The target is a DUF3750 domain-containing protein from Candidatus Nomurabacteria.

Target sequence: MLFIVKNVIKKRFINKMENNYQNLIDLNKYQVFLFKSRVTFPFIFAIHPWFVLNKKGELSRWEVIHIKGYKAEEKWGHLYKNLFPLFQGLGFFIFSKKPTFKIKLIGSVEGDLASKMISFIENSPENYKHKYIYHFRGPNSNTFATWIINNFPDSGMKLPWNAFGKNYE

Starting binder: MTQNERIDFLGRKIGRALASGNEDAFAYYDDQFDAVPDEFSQAEGDRLLASFRKHKAQAKREAAQ

A model of the two together, with the target as the first chain:
């Protein structure tokens, strides 16, 4: 009973968030979205970025993240595909009153540029060199995002001041 | 309120709330931080972190007395 109630509440909250950004999805296009959310203790002012890919209706979420208790190192290190729902922020665990942080869209691209970015991101398990190391000042999730952004300067995407690790190397 | 005054204020309130375990105050002022534009300079970000660290440490010392 309690598990079912928790799942319904979480599902409803997630669906509301996904519904807002779901309207950006065009099943006939290539699209790339860059989202961010805040992170929890100990780096409460930092942000975590992730990419949402739309490959003409084939949707996926891509990120580098350190998850305590997850066995990330066996396959892609700290790189993940579809670990979380597309439009879900990170958990807020310092104080239990907020189940997830709000998310914000940083930037998006469509068409041929998006198609090229999608191919690049889909090859990141082979090509991203820092997937097995995770540190606050880098390499980390912001290092991964910067690596993608730097390879596609025409995207116009830019990480905010509190994307610690974005300038690693 | 100037931008620097807003930064100092948010650092202070969030730092003190975290040190005291005041979940309501933390959530309230953290929401105000989320409303701040992403266009902080590095210097402004450093100022926020300095204010936060200072006031968190002060609040912990006060609680130990």
């Amino acid at each position: 009973m309690l598990f079912i109630v928790k799942n319904v509440i979480k599902k409803r909250f997630i669906n509301k968030m996904e519904n807002n950004y779901q309207n950006l999805i065009d099943l006939n296009k290539y699209q790339v979205f860059l989202f961010k959310s805040r992170v929890t203790f100990p780096f409460i002012f930092a942000i975590h970025p992730w990419f949402v890919l739309n490959k003409k209706g084939e949707l996926s979420r891509w990120e580098v993240i350190h998850i305590k208790g997850y066995k990330a190192e066996e396959k892609w290190g700290h790189l993940y595909k579809n670990l979380f729902p597309l439009f879900q922020g990170l958990g807020f665990f310092i104080f239990s009153k907020k189940p997830t942080f709000k998310i914000k869209l940083i930037g998006s691209v469509e068409g041929d540029l998006a198609s090229k970015m999608i191919s690049f991101i889909e090859n990141s398990p082979e090509n991203y060199k820092h997937k097995y190391i995770y540190h606050f000042r880098g390499p980390n999730s912001n290092t991964f995002a910067t690596w993608i952004i730097n390879n596609f300067p025409d995207s116009g995407m830019k990480l905010p001041w509190n994307a610690f690790g974005k300038n690693y190397e | 309120m100037t931008q620097n005054e807003r930064i100092d204020f948010l650092g202070r309130k969030i730092g003190r709330a975290l040190a005291s375990g005041n979940e309501d105050a933390f959530a309230y002022y953290d929401d105000q931080f989320d409303a701040v534009p992403d266009e902080f300079s590095q210097a402004e970000g450093d100022r926020l972190l300095a204010s936060f660290r200072k006031h968190k440490a002060q609040a912990k010392r006060e609680a130990a007395q």

All structures and binding effects described here are computed predictions, and it would take experiments to confirm them.

## Variant 1: E23K/F52S

With E23K/F52S, the design is expected to be a weaker binder, so both mutations are dropped. In the starting binder, Glu23 on helix 2 rests against target Phe95, while Phe52 on helix 3 covers target Ile44 and Phe45. The variant cannot be placed reliably on the target. Serine gives up a large nonpolar surface and lysine reverses a charge, and either could be responsible.

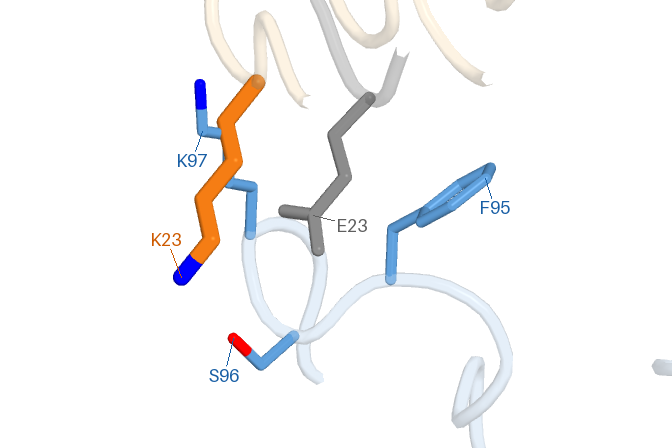
E23K, overlaid on the earlier pose near target Phe95, Ser96 and Lys97, with the old side chain in gray, the new one in orange and target residues in blue. Only one of the repeated predictions is pictured each time, with dashes for its possible hydrogen bonds; the text follows the consensus of the predictions, so the two can differ.

## Variant 2: F26W/G45K

F26W/G45K is expected to bind more weakly than the starting design, which stays in place. The binder's Phe26, on helix 2, sits among target Ile44, Phe92 and Phe95, and its Gly45, on helix 3, just grazes target Trp161. Both replacements add bulk, so crowding is plausible at either site, but the new pose is too uncertain to show it.

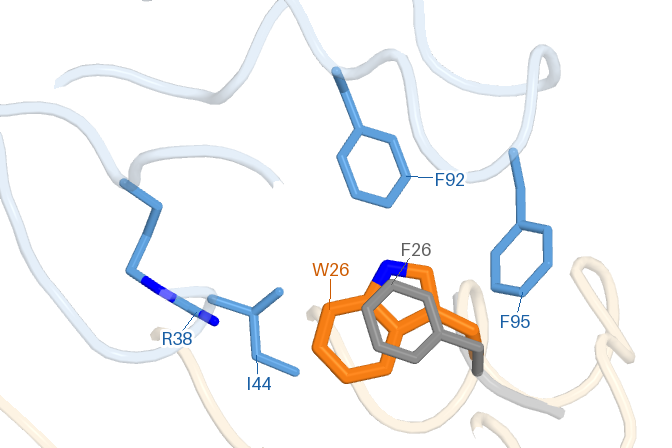
F26W, overlaid on the earlier pose among target Arg38, Ile44, Phe92 and Phe95.

## Variant 3: D34E

The D34E variant is expected to bind about as well as the starting design and is not kept. Asp34, on the binder's helix 2, forms a salt bridge with target Arg38. Glutamate preserves that bridge and, being one carbon longer, also lies against the arginine. The shared negative charge probably matters more than the extra reach.

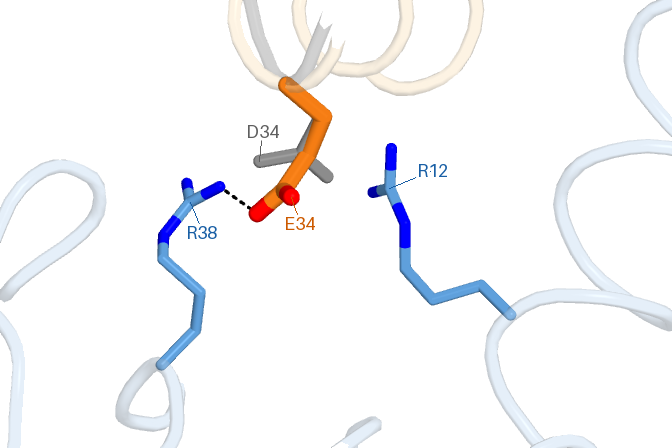
D34E with target Arg12 and Arg38, the old binder overlaid on the new pose.

## Variant 4: L48F/L49I

L48F/L49I is expected to make a stronger binder, and it becomes the best design so far. Both positions are on helix 3, where Leu48 touched target Phe45 and Trp161 and Leu49 touched only Phe45. Now they trade roles: Phe48 meets Phe45 alone, while Ile49 reaches both rings. Elsewhere, binder Phe26 and Asp30 come to rest against target Lys98, and binder Phe52 loses touch with target Ile44.

The new side chains are still hydrophobic, so the gain may come from shapes that better fit this aromatic patch. Neither mutation can be credited separately.

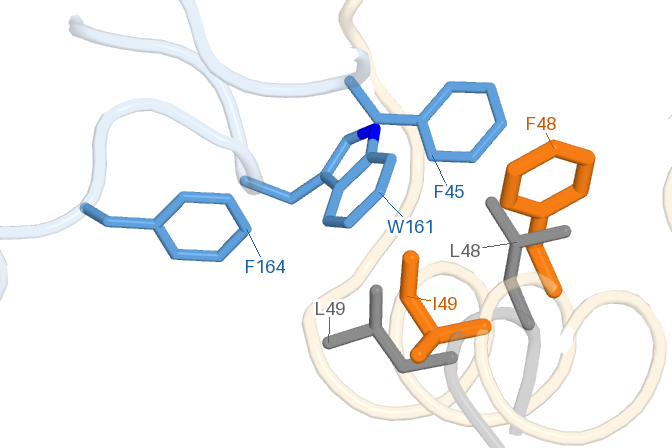
L48F and L49I beside target Phe45, Trp161 and Phe164.

## Variant 5: Q42K

Adding Q42K is expected to give a much weaker binder, and the mutation is discarded. Gln42, on the binder's helix 3, only brushes target Trp161, yet with lysine there the complex has no dependable arrangement. So faint a contact does not explain so large a loss.

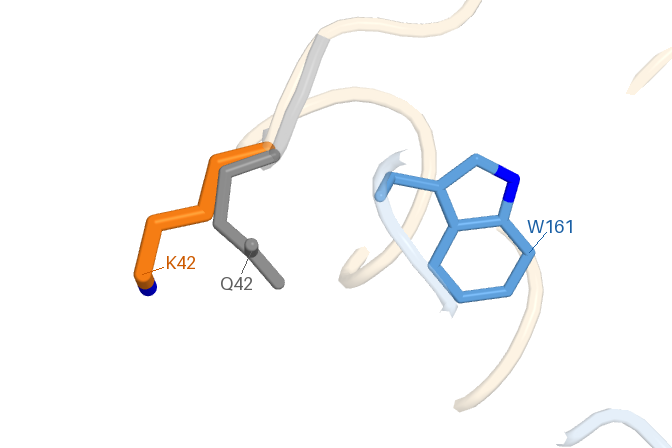
Q42K, overlaid on the earlier pose near target Trp161.

## Variant 6: F40Y

F40Y leaves the design a much weaker predicted binder, so phenylalanine stays. Phe40 lies in the loop between the binder's helices 2 and 3 and leans on target Trp161. Tyrosine adds only a hydroxyl group, but the binding pose becomes uncertain. The site may favor a wholly nonpolar ring, since a buried hydroxyl is costly without a hydrogen-bonding partner.

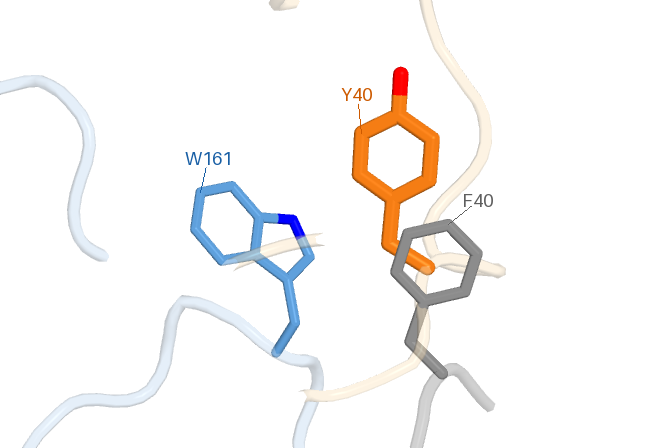
F40Y next to target Trp161.

## Variant 7: D31Y/Q42F

The D31Y/Q42F pair is expected to bind far more weakly than the best design so far and is set aside. On helix 2, binder Asp31 forms salt bridges with target Lys98 and Lys102, which an uncharged tyrosine cannot do. Phenylalanine, meanwhile, replaces the glutamine at the edge of target Trp161. No reliable pose emerges. Losing the charge may hurt, but changing position 42 alone has already proved costly.

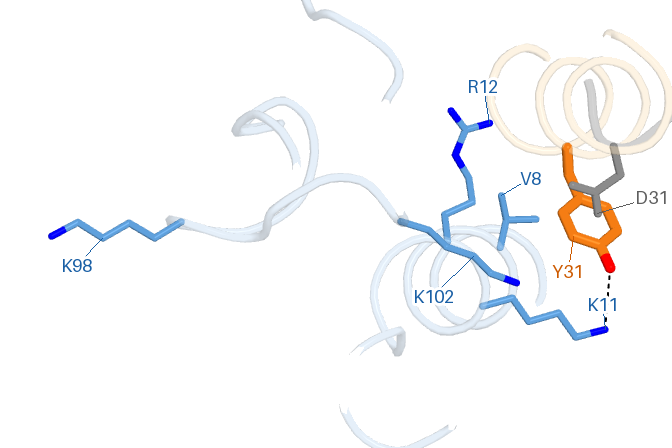
D31Y with target residues including Lys11, Arg12, Lys98 and Lys102.

## Variant 8: E23R/F48Y

A much weaker binder is expected from E23R/F48Y, and neither mutation is retained. In the best design so far, Glu23 touches target Phe95 and hydrogen bonds to target Ser96, while Phe48 rests on target Phe45. Arginine brings a positive charge near target Lys97, and tyrosine brings a polar group to a hydrophobic patch. Either might be unwelcome, but the variant's placement is too doubtful to tell.

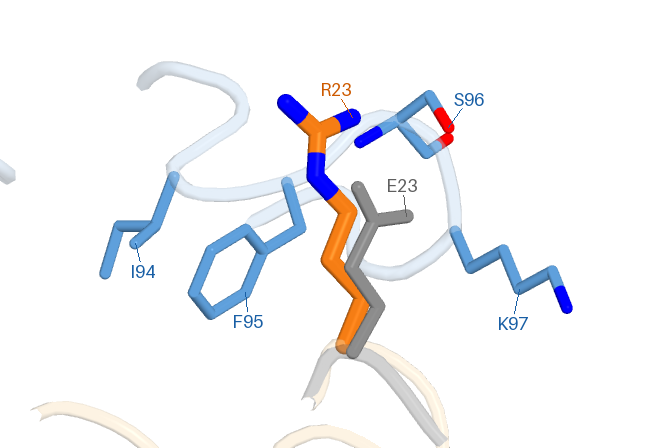
E23R, overlaid on the earlier pose near target Ile94, Phe95, Ser96 and Lys97.

## Variant 9: V36N

V36N is expected to be a much weaker binder and goes no further. Val36, on the binder's helix 2, makes only glancing contact with target Lys104, which does not account for the variant's lack of a trustworthy pose. One possibility is that the small polar asparagine disturbs the binder's own helix or core.

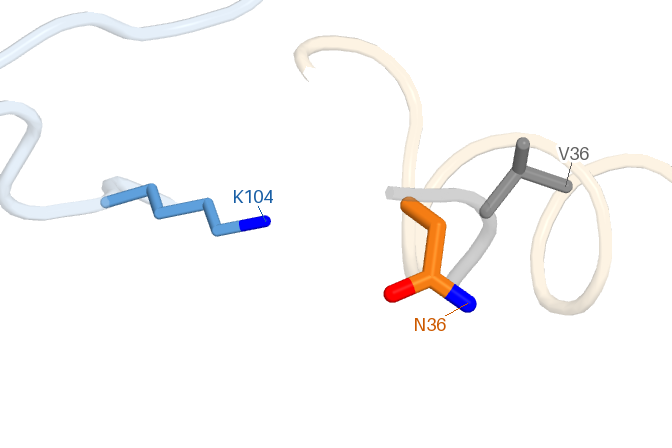
V36N, overlaid on the earlier pose near target Lys104.

## Variant 10: D24Q/F26M

With D24Q/F26M, a weaker binder is expected, and the best design so far is unchanged. Both mutations are on helix 2. Asp24 formed a salt bridge with target Lys97, whereas neutral Gln24 finds no lasting partner. Phe26 lay against target Ile94, Phe95 and Lys98, but Met26 meets Ile44 and Phe92 instead.

The whole binder shifts. Its Leu18 and Glu23 leave target Phe95, and its Ile14 leaves target Phe45. In exchange, binder Asp30 reaches target Ile44, and target Trp161 gains a contact with Phe48 and a backbone hydrogen bond with Pro37. These additions apparently fall short of replacing the salt bridge and the hold on Phe95.

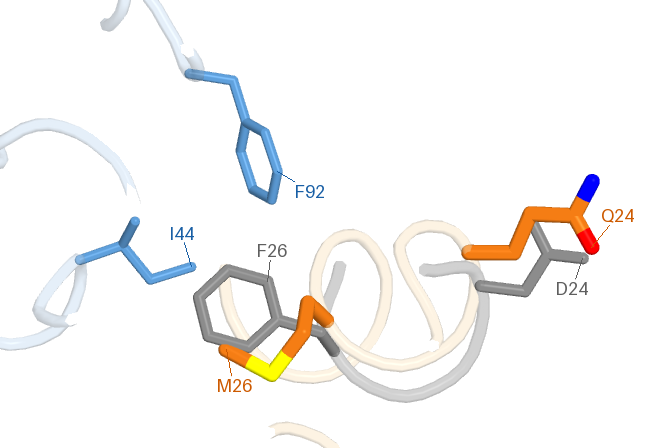
D24Q and F26M with target Ile44 and Phe92, the old binder overlaid on the new pose.

## Variant 11: Q42N

The Q42N variant is expected to bind much more weakly, so Gln42 remains. Asparagine keeps the binder's amide group and shortens the side chain by one carbon, yet the pose is again unreliable. Lysine and phenylalanine (the latter alongside D31Y) fared similarly. The slight contact with target Trp161 explains none of this, though glutamine may help shape the start of helix 3.

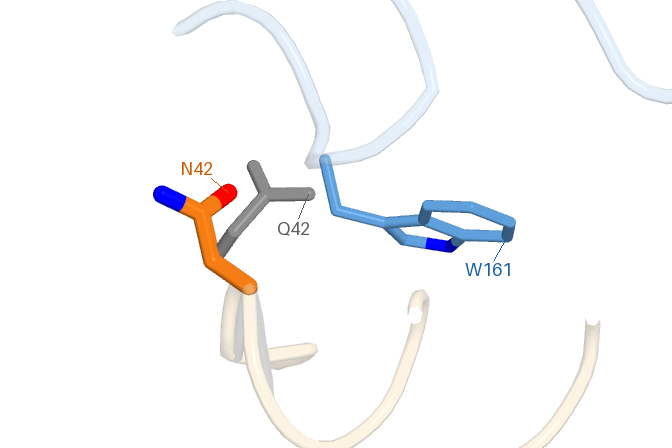
Q42N, overlaid on the earlier pose near target Trp161.

## Variant 12: F33K/F40N

F33K/F40N is expected to produce a weaker binder and is not carried forward. Phe33, on helix 2, nestles among target Arg38, Phe45 and Trp161, and the loop's Phe40 also meets Trp161. The variant swaps both rings for polar side chains, one bringing a positive charge toward Arg38, and has no well-defined pose. Lost hydrophobic contact and charge repulsion are both plausible causes.

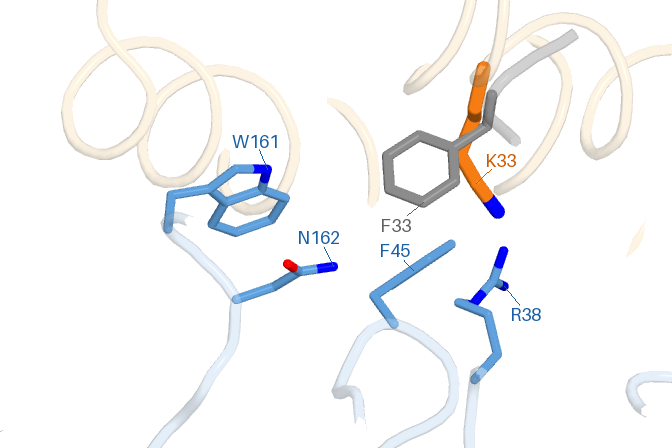
F33K, overlaid on the earlier pose among target Arg38, Phe45, Trp161 and Asn162.

## Variant 13: P37I

P37I is expected to make a much stronger binder and joins L48F/L49I in the best design so far. Pro37, near the end of helix 2, had no persistent contact with the target. Ile37 presses against target Trp161 and also forms a backbone hydrogen bond with it. Binder Phe52 regains target Ile44, while contacts are lost between binder Ile14 and target Phe45, binder Phe33 and target Trp161, and binder Asp34 and target Lys98.

Isoleucine's branched, nonpolar side chain suits the broad face of a tryptophan. Removing proline's ring also frees the backbone, which may help this segment settle against the target.

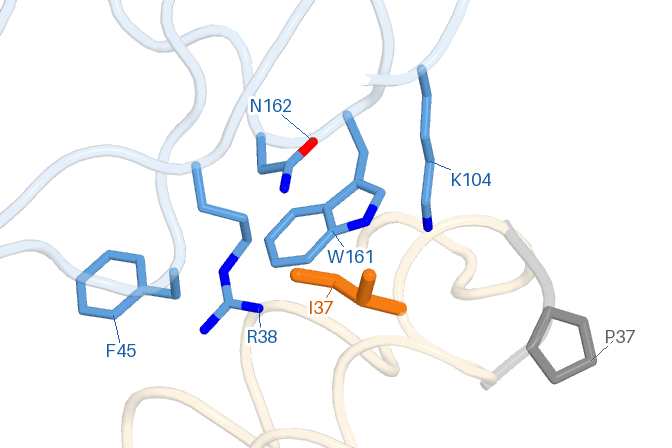
P37I with target Arg38, Phe45, Lys104, Trp161 and Asn162, the old binder overlaid on the new pose.

## Variant 14: F52E

With F52E, the design is expected to be a far weaker binder, so Phe52 is kept. This ring on helix 3 covers target Ile44 and Phe45, and with glutamate in its place the binder cannot be positioned with any certainty. A carboxylate is expensive to bury against nonpolar side chains. Along with the earlier variant containing F52S, this suggests that the position needs a large hydrophobic residue.

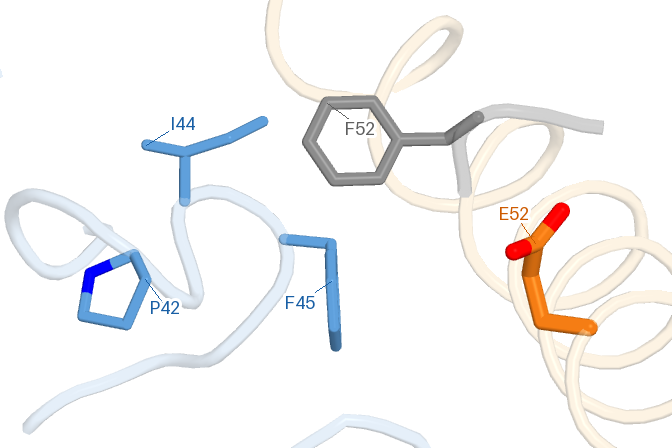
F52E, overlaid on the earlier pose near target Pro42, Ile44 and Phe45.

## Variant 15: E23Q/F52E

E23Q/F52E is expected to bind much more weakly than the best design so far and is dropped. Glutamine removes the charge from binder Glu23, which touches target Phe95 and hydrogen bonds to Ser96, while glutamate again replaces the ring over target Ile44 and Phe45. The pose is unresolved. F52E alone is enough for a large loss, so this says little about E23Q.

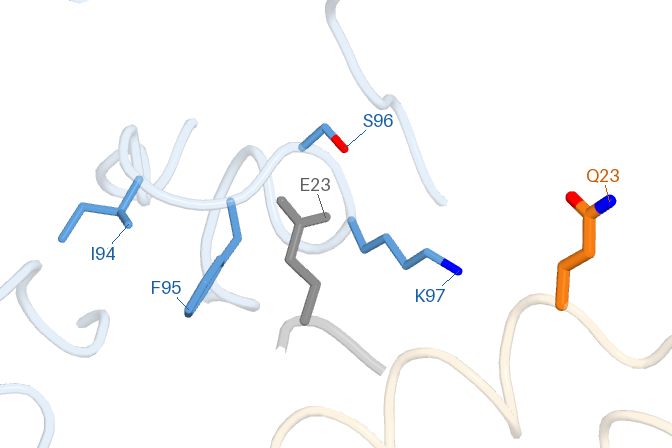
E23Q, overlaid on the earlier pose near target Ile94, Phe95, Ser96 and Lys97.

## Variant 16: A27M

Expected binding is essentially unchanged by A27M, which is not adopted. Ala27, on helix 2, skims target Lys98, and the longer methionine makes no sustained contact. Binder Glu23 gains a contact with target Lys97, while Lys98 loses its contact with binder Phe26 and its salt bridge with binder Asp30. The position seems to have room for a larger side chain but little for it to grip.

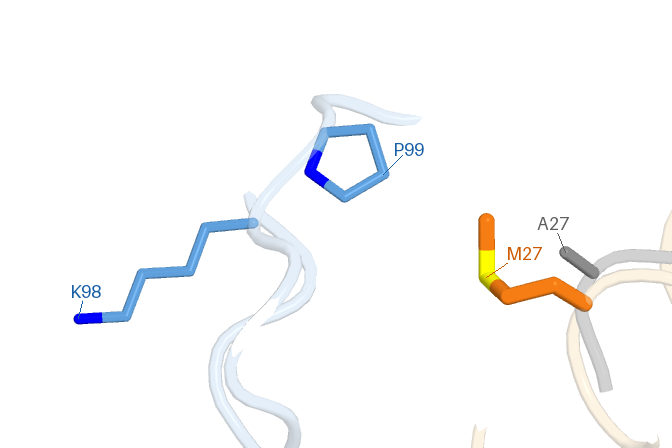
A27M near target Lys98 and Pro99.

## Variant 17: I14V

I14V is expected to be neither a stronger nor a weaker binder, and Ile14 stays. This helix 1 residue now only grazes target Ile44, and valine does the same. Trimming one carbon from such a marginal contact appears to cost little.

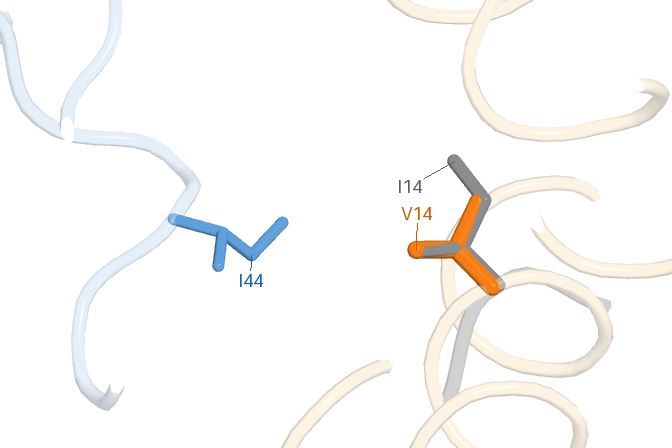
I14V near target Ile44.

## Variant 18: K56Y

The K56Y variant is expected to be a stronger binder, and the mutation is kept. Lys56, on helix 3, already lay against target Phe41. Tyr56 keeps that partner, and binder Phe48 gains a contact with target Ile44. An aromatic ring probably offers Phe41 a broader, firmer surface than a flexible lysine does.

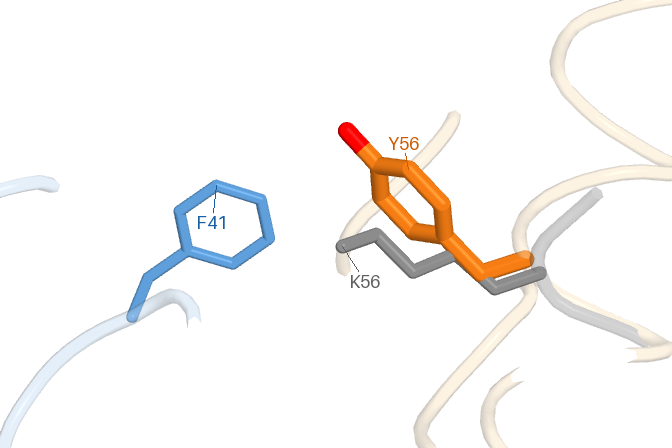
K56Y beside target Phe41.

## What the target wants from a binder

The best design overall carries P37I/L48F/L49I/K56Y. It has a confidently modelled interface and is expected to be a much stronger binder than the starting design.

Final binder: MTQNERIDFLGRKIGRALASGNEDAFAYYDDQFDAVIDEFSQAEGDRFIASFRKHYAQAKREAAQ

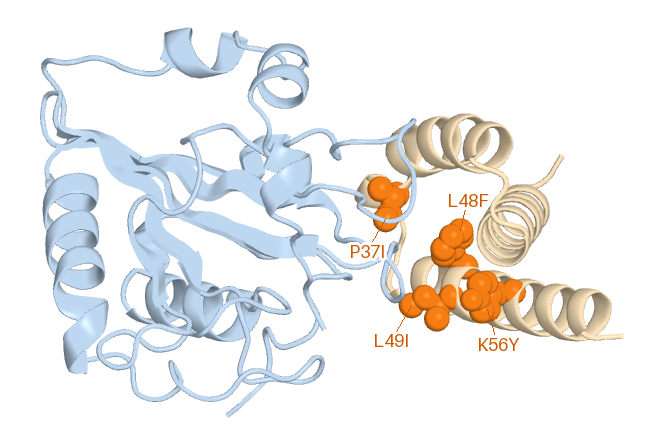
The final complex, with the target in pale blue, the binder in pale orange and the side chains that differ from the start as orange spheres.

The predictions favor hydrophobic side chains over the target's aromatic loops. Binder Ile37, Phe40 and Ile49 gather around target Trp161, and Phe33, Ile37, Phe48, Ile49 and Phe52 surround target Phe45, with Phe48 and Phe52 also covering Ile44. Binder Leu18 and Phe26 meet target Phe92 and Phe95, while Leu18 and Tyr56 meet target Phe41. Isoleucine in place of proline at position 37 gives the largest predicted gain.

Alongside these, the modelled interface pairs acidic residues on helix 2 with the target's positive charges. Binder Asp24 pairs with target Lys97, Asp30 with Arg38 and Lys98, Asp31 with Lys98, Asp34 with Arg38, Lys102 and Lys104, and Asp38 with Lys36 and Lys104. Binder Glu23 adds a hydrogen bond to target Ser96. Glutamate serves about as well as aspartate at position 34, and A27M and I14V make little difference.

The predictions argue against polar or charged replacements for the binder's interface rings, most clearly a charge at position 52 or even a hydroxyl at position 40. Variants that remove an acidic side chain also fare worse, though each carries a second mutation. Finally, they favor leaving binder Val36 and Gln42 alone, since replacing either sharply weakens predicted binding despite how little they touch the target.